# Redesigning a minibinder against a plant histone deacetylase domain protein

The target is a histone deacetylase domain-containing protein from the fabids, a group of flowering plants, and the sequence used may be just one domain of it. The site combines a strand with a largely hydrophobic helical surface. The binder is a 65-residue miniprotein.

Target sequence: MFIMAMALKKTFWNDSRVLFFSVHRHEFGSFYPGNDDGFYTMIGEGPGTGYNINVPWEHARCGDADYLAVWDHILIPVAKKFDPDMIIVSAGFDAADGDPLGGCCVTPYGYSVMLKKLMDFAQGKIMLAFEGGYNLNSIANSFLACMEVLLEDKPVSGSVEAYPFESTWRVIQEVRKKLSSYWP

Starting binder: MKEVELIFYPGPDAGDEDYYVAPLRASDELLEIIKKLTRENLKPGQHVYFIDEDGNITVVVAKEN

Every structure and binding outcome here is computed, and none is measured.

The target's strand runs from Ile126 to Glu131, and its helical surface includes Leu136, Ile139, Ala140, Phe143, Leu144, Met147, Leu150 and Leu151. The binder lays its second strand along the target's strand, while its first strand and first helix cover the helical surface. Each variant is made from the best design so far, called the parent, and is compared with it. Changes are always to binder residues.

## Leucine 24 to histidine, asparagine 41 to tyrosine

Changing leucine 24 to histidine and asparagine 41 to tyrosine brings a large predicted regression from the parent. In the parent, Leu24 on the second strand grazes the target's Phe130, and Asn41 on the helix rests against the target's Leu144. The variant has no reliable pose, so its contacts cannot be read. A polar ring may suit Phe130 poorly, or tyrosine may crowd Leu144.

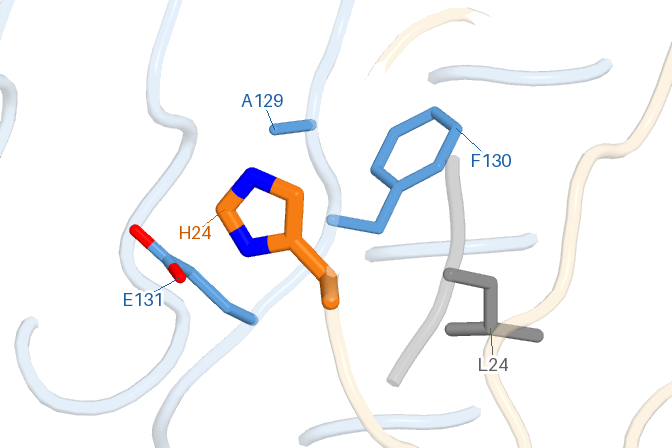
Leucine 24 to histidine, laid onto the parent's pose near target Ala129, Phe130 and Glu131, with the old side chain gray, the new one orange and target residues blue. Throughout, dashed lines are the polar contacts of just the one model drawn; some don't hold up in repeat predictions, and the text doesn't count them.

## Phenylalanine 8 to tyrosine, leucine 37 to methionine

The variant with phenylalanine 8 to tyrosine and leucine 37 to methionine is predicted to underperform the parent badly. Phe8 reaches from the first strand into a hydrophobic patch formed by the target's Phe130, Phe143, Met147, Leu150 and Leu151, while Leu37 on the helix covers the target's Ala140. No convincing complex emerges. Burying a hydroxyl without a hydrogen-bond partner is costly, which makes tyrosine a plausible culprit, though methionine may contribute.

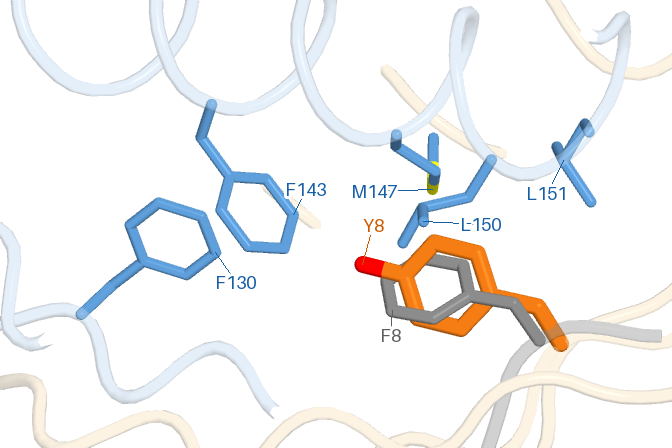
Phenylalanine 8 to tyrosine, with target Phe130, Phe143, Met147, Leu150 and Leu151.

## Leucine 42 to arginine, glutamine 46 to methionine

The model estimates that leucine 42 to arginine with glutamine 46 to methionine greatly diminishes binding. Both sit in the loop after the helix. Leu42 brushes the target's Leu151, and Gln46 lies against that leucine while hydrogen-bonding to the target's Glu152. The variant's placement is uncertain, but methionine cannot replace glutamine's side-chain hydrogen bond, and arginine would bring charge to a greasy surface.

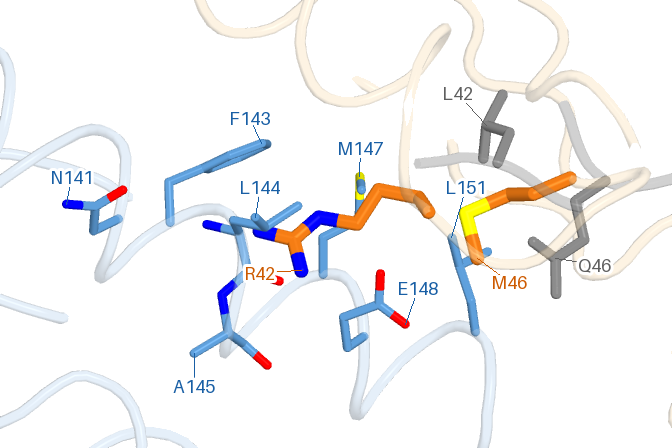
Leucine 42 to arginine and glutamine 46 to methionine, laid onto the parent's pose near target Leu144, Met147, Glu148 and Leu151.

## Proline 10 to tyrosine, glutamine 46 to methionine

Proline 10 to tyrosine, paired with glutamine 46 to methionine, hurts predicted binding severely. Pro10, in the loop after the first strand, shares the target's Leu151 with Gln46. Again there is no dependable pose. Losing Gln46's hydrogen bond is a possible common cause in this variant and the previous one, although trading a compact, rigid proline for a large ring could be disruptive by itself.

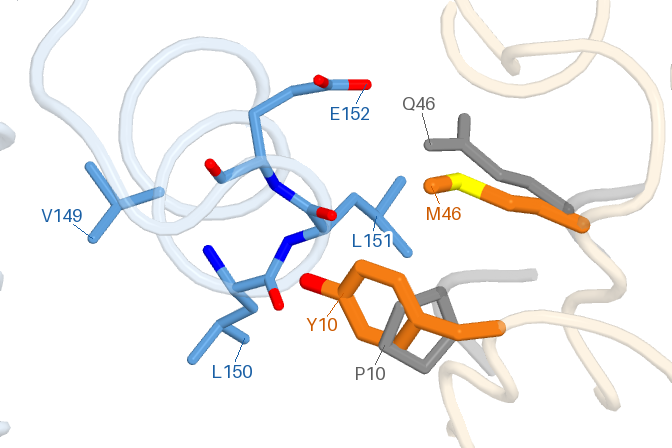
Proline 10 to tyrosine and glutamine 46 to methionine, laid onto the parent's pose near target Leu150, Leu151 and Glu152.

## Isoleucine 34 to glutamine, leucine 37 to tyrosine

With isoleucine 34 to glutamine and leucine 37 to tyrosine, the binder is expected to bind far more weakly than the parent. These neighbours on one face of the helix meet the target's Phe143 and Ala140, respectively. The model cannot place the variant with confidence. I suspect an amide is a poor partner for Phe143, and tyrosine may be too bulky where the helices approach closely.

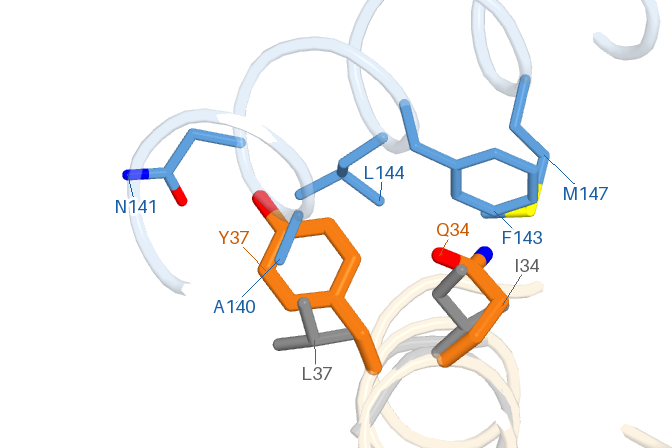
Leucine 37 to tyrosine and isoleucine 34 to glutamine, laid onto the parent's pose near target Ala140, Phe143 and Leu144.

## Leucine 24 to glutamate, arginine 25 to phenylalanine

Leucine 24 to glutamate with arginine 25 to phenylalanine, set against the parent, is much weaker in the prediction. The parent's Arg25 makes a backbone hydrogen bond with the target's Phe130, which Leu24 touches lightly. Phenylalanine could in principle keep that bond, but the variant has no settled pose. Removing a positive charge and adding a negative one near the target's Glu131 may be unfavorable.

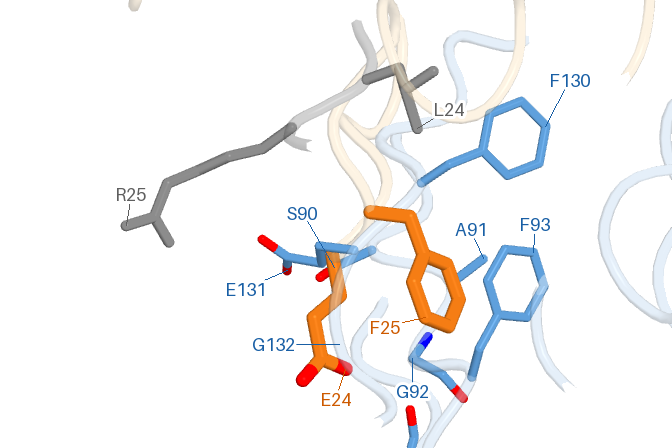
Arginine 25 to phenylalanine and leucine 24 to glutamate, laid onto the parent's pose near target Phe130, Glu131 and Gly132.

## Phenylalanine 8 to tyrosine, valine 21 to isoleucine

Combining phenylalanine 8 to tyrosine with valine 21 to isoleucine gives a steep predicted regression. Val21, on the second strand, only skims the target's Ile126, Met127 and Leu128, and isoleucine is a conservative replacement. Both Tyr8 variants lack a trustworthy pose despite different accompanying changes, which strengthens the case against a hydroxyl in that patch without proving it.

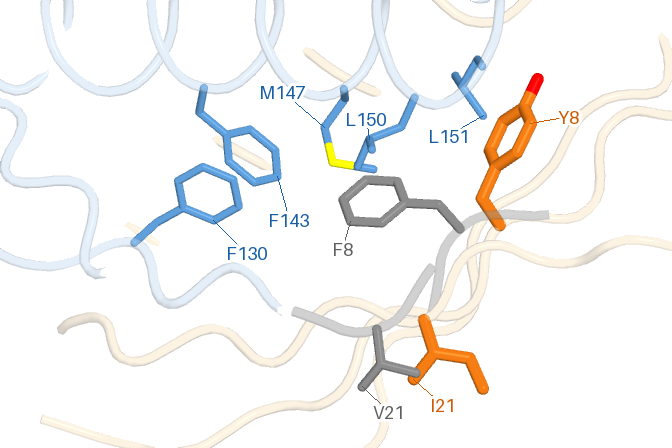
Phenylalanine 8 to tyrosine and valine 21 to isoleucine, with target Phe130, Phe143, Met147, Leu150 and Leu151.

## Tyrosine 20 to methionine, leucine 30 to isoleucine

The variant carrying tyrosine 20 to methionine and leucine 30 to isoleucine underperforms the parent in modelled binding. Tyr20 on the second strand spans the target's Met119, Ile126 and Leu150, and Leu30 on the helix meets the target's Leu136 and Ile139. The new pose is too uncertain to interpret, but a flexible methionine may cover less well than a broad ring. The starting design remains the parent.

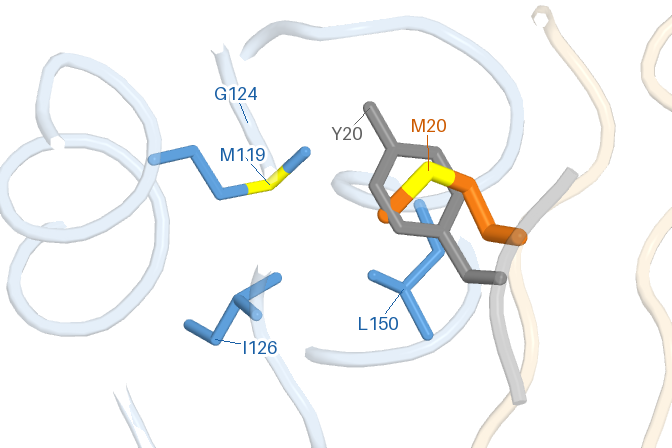
Tyrosine 20 to methionine, with target Met119, Gly124, Ile126 and Leu150.

## Isoleucine 33 to valine, threonine 38 to valine

The model estimates that isoleucine 33 to valine with threonine 38 to valine boosts binding. Both are on the helix. Thr38 touches the target's Met147, whereas Val38 reaches Phe143 as well. Valine keeps threonine's shape but replaces its hydroxyl with a methyl, which should suit these nonpolar neighbours.

The shorter Val33 gives up Ile33's contact with the target's Leu136 and just grazes Ala140. The binder's Val21 also gains a backbone hydrogen bond to the target's Leu128, suggesting closer strand pairing. Neither change can be credited alone, and both are carried forward.

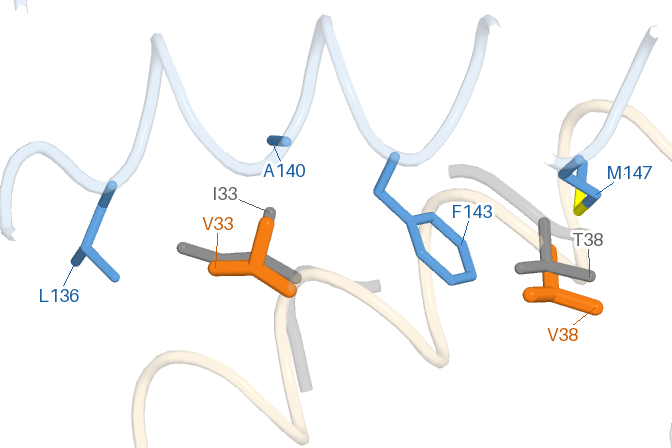
Threonine 38 to valine and isoleucine 33 to valine, with target Leu136, Ala140, Phe143 and Met147.

## Proline 23 to serine, leucine 30 to isoleucine

Proline 23 to serine, together with leucine 30 to isoleucine, helps predicted binding. Pro23 lies against the target's Met127 and Ala129 and makes a backbone hydrogen bond with Phe130. Ser23 loses that packing but bonds to the backbones of both Leu128 and Phe130. Proline has no amide hydrogen, so replacing it plausibly fills a gap in the strand pairing.

Ile30 keeps its predecessor's partners, the target's Leu136 and Ile139. Elsewhere, the binder's Val33 picks up Leu136 and its Leu37 moves from Ala140 to Leu144, while Phe8 loses Leu151 and Val38 loses Phe143. Both changes enter the parent. Since Ile30 appears here too, the earlier setback more likely reflects Met20.

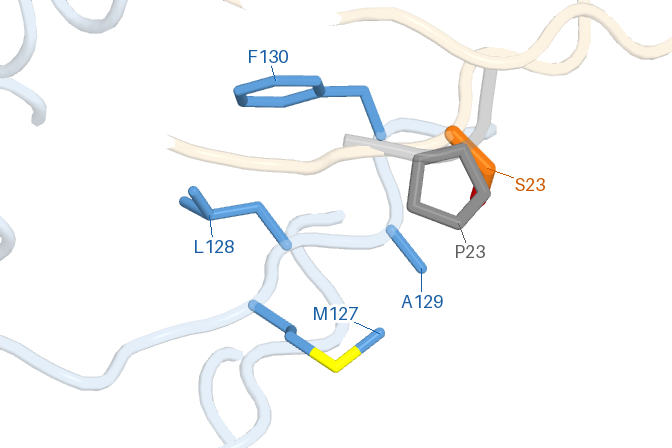
Proline 23 to serine, with target Met127, Leu128, Ala129 and Phe130.

## Leucine 6 to alanine, leucine 37 to asparagine

Changing leucine 6 to alanine and leucine 37 to asparagine is expected to leave binding far weaker than the parent's. Leu6 on the first strand leans on the target's Phe143, but alanine makes no lasting contact. Asn37 only brushes the target's Ala140 and Leu144, in place of leucine's firm contact with Leu144. Val38 regains Phe143, while Phe8 loses Phe130. Thinner hydrophobic cover probably explains the result.

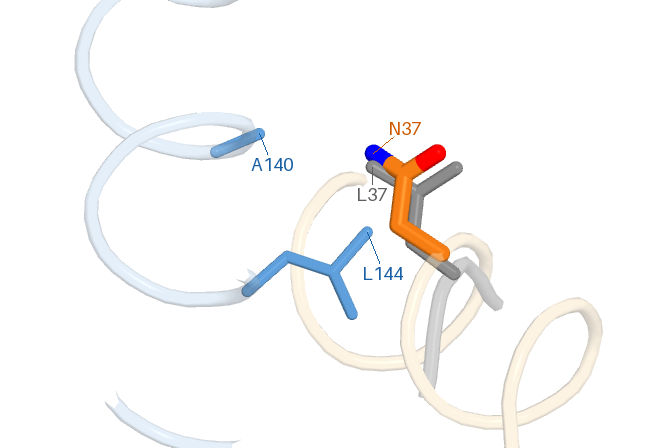
Leucine 37 to asparagine, with target Ala140 and Leu144.

## Leucine 24 to phenylalanine, valine 48 to methionine

Leucine 24 to phenylalanine with valine 48 to methionine comes out much weaker than the parent in computed binding. By now Leu24 sits firmly against the target's Phe130, while Val48 on the third strand skims the target's Met147. No credible pose remains. Both replacements are hydrophobic but larger, so crowding is a reasonable guess.

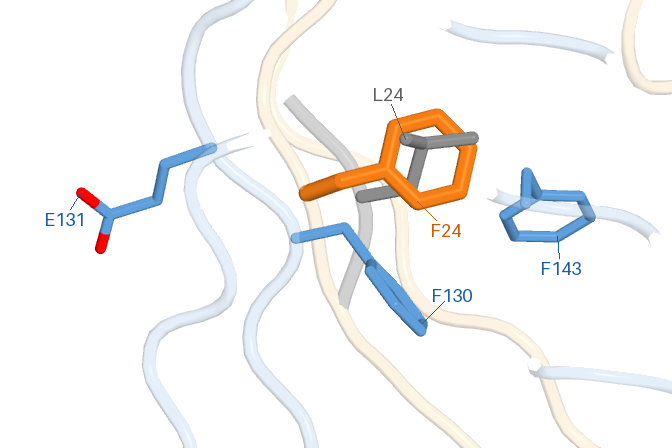
Leucine 24 to phenylalanine, with target Phe130, Glu131 and Phe143.

## Phenylalanine 8 to alanine, valine 48 to isoleucine

Phenylalanine 8 to alanine with valine 48 to isoleucine produces a major predicted regression. Phe8's contacts with the target's Phe130, Phe143, Met147 and Leu150 vanish, and both Ala8 and Ile48 merely graze Leu151.

The whole binder shifts. Its Leu6 leaves Phe143, Pro10 leaves Leu151, and Tyr20 exchanges Met119 for Lys125. New contacts from the binder's Glu3 to Met127 and from its Tyr19 to the Leu151 backbone evidently do not compensate. I read this as the loss of an anchoring ring.

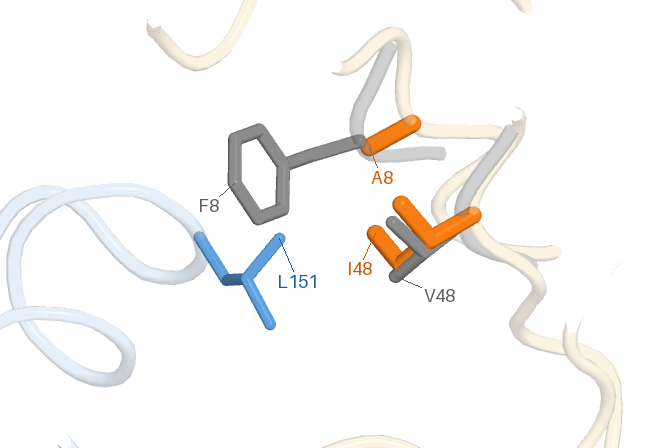
Phenylalanine 8 to alanine and valine 48 to isoleucine near target Leu151, with the parent laid onto the new pose.

## Tyrosine 20 to isoleucine, serine 23 to threonine

The variant with tyrosine 20 to isoleucine and serine 23 to threonine is predicted to underperform the parent. Ile20 keeps the target's Leu150 but no longer reaches Met119 or Ile126. Thr23 preserves serine's backbone bonds, although Val21 loses its bond to Leu128, and Phe8 trades Phe130 for Leu151. As with methionine, the smaller footprint at position 20 seems the likelier cause.

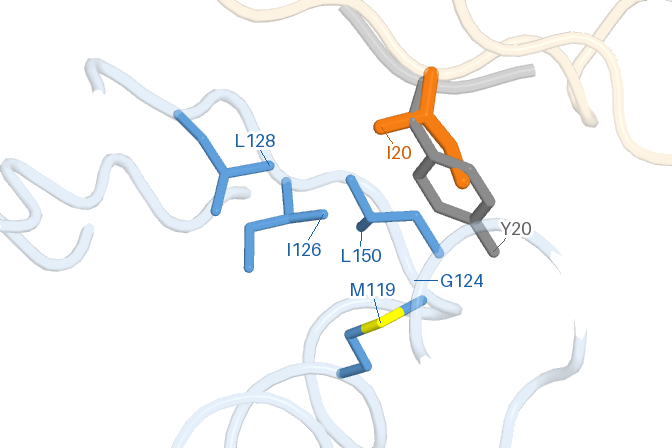
Tyrosine 20 to isoleucine, with target Met119, Gly124, Ile126, Leu128 and Leu150.

## Valine 21 to methionine, isoleucine 34 to tryptophan

The model estimates that valine 21 to methionine with isoleucine 34 to tryptophan sharply diminishes binding. Met21 keeps the backbone bond to the target's Leu128 and adds packing on Met127. Trp34 extends beyond the target's Phe143 to Ile139 and Ala140. The binder's residues 37, 38 and 41 also gain contacts, while Val33 loses Leu136. These contacts do not explain the drop, though accommodating tryptophan could strain the helix packing.

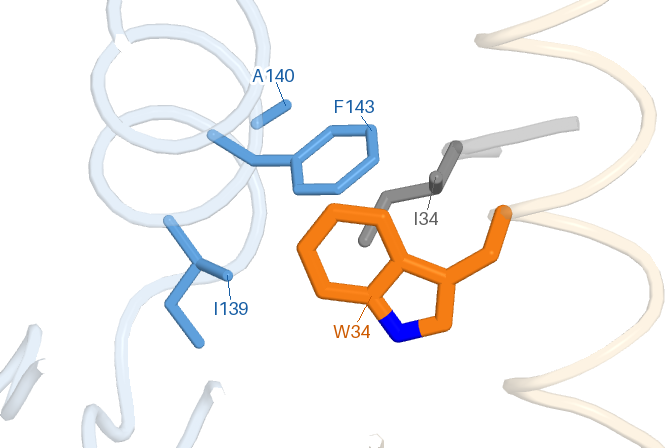
Isoleucine 34 to tryptophan, with target Ile139, Ala140 and Phe143.

## Glutamate 5 to valine, leucine 37 to threonine

Glutamate 5 to valine, combined with leucine 37 to threonine, helps binding in the prediction. Position 5 has no persistent target contact before or after, though valine may stabilize the first strand. Thr37 retains the target's Leu144, and along the binder's helix Val33 gains Ala140, Val38 gains Phe143 and Asn41 gains Leu144, while Ile30 loses Leu136.

A compact residue at 37 may let the helix settle closer, with threonine's methyl offering a nonpolar contact that asparagine lacks. The two effects are not separated, and both changes are kept.

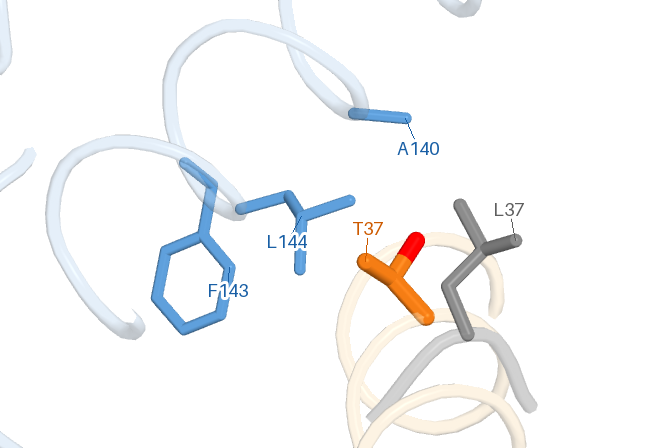
Leucine 37 to threonine, with target Ala140, Phe143 and Leu144.

## Valine 38 to leucine, lysine 43 to tyrosine

With valine 38 to leucine and lysine 43 to tyrosine, binding is expected to be much weaker than the parent's. Val38 fits against the target's Phe143 and Met147, and Lys43 in the loop forms a salt bridge with the target's Glu152. The variant has no well-defined pose. Tyrosine cannot make that salt bridge, and leucine may overfill valine's space.

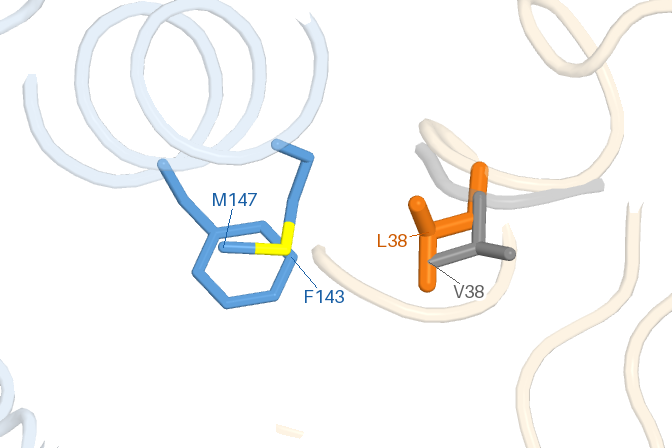
Valine 38 to leucine, with target Phe143 and Met147.

## The final design

The best design carries glutamate 5 to valine, proline 23 to serine, leucine 30 to isoleucine, isoleucine 33 to valine, leucine 37 to threonine and threonine 38 to valine. It is predicted to bind far better than the start, with a confidently modelled interface.

Final binder: MKEVVLIFYPGPDAGDEDYYVASLRASDEILEVIKKTVRENLKPGQHVYFIDEDGNITVVVAKEN

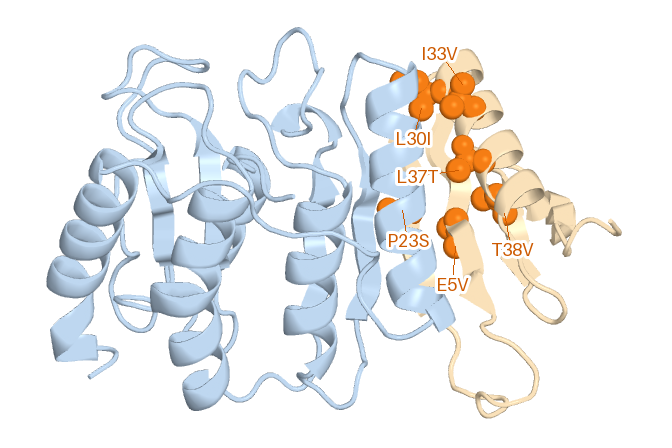
The final complex, with the target pale blue, the binder pale orange and side chains that differ from the start as orange spheres.

## What the target wants

Because the changes come in pairs, preferences at single positions are inferences. The predictions favor continuous backbone pairing of binder residues 21, 23 and 25 with the target's Leu128 and Phe130, with serine rather than proline at 23. Alongside, they favor binder Ala22 and Leu24 against Phe130, and Arg25, which ends up salt-bridged to the target's Glu131.

They favor aromatic anchors on the binder: Phe8 against the target's Phe143, Met147 and Leu150, supported by Leu6, and Tyr20 across Met119, Ile126 and Leu150. On the binder's helix they favor compact, branched side chains, with Ile30, Val33, Ile34, Thr37 and Val38 covering the target's surface from Leu136 to Met147. At the rim they favor keeping binder Pro10 on Leu151, and Lys43 and Gln46 as polar partners for Glu152.

They weigh against adding a hydroxyl or removing the ring at binder position 8, losing the ring at 20, replacing Leu24, forcing bulky residues into the helix face, and giving up the polar contacts to the target's Glu152.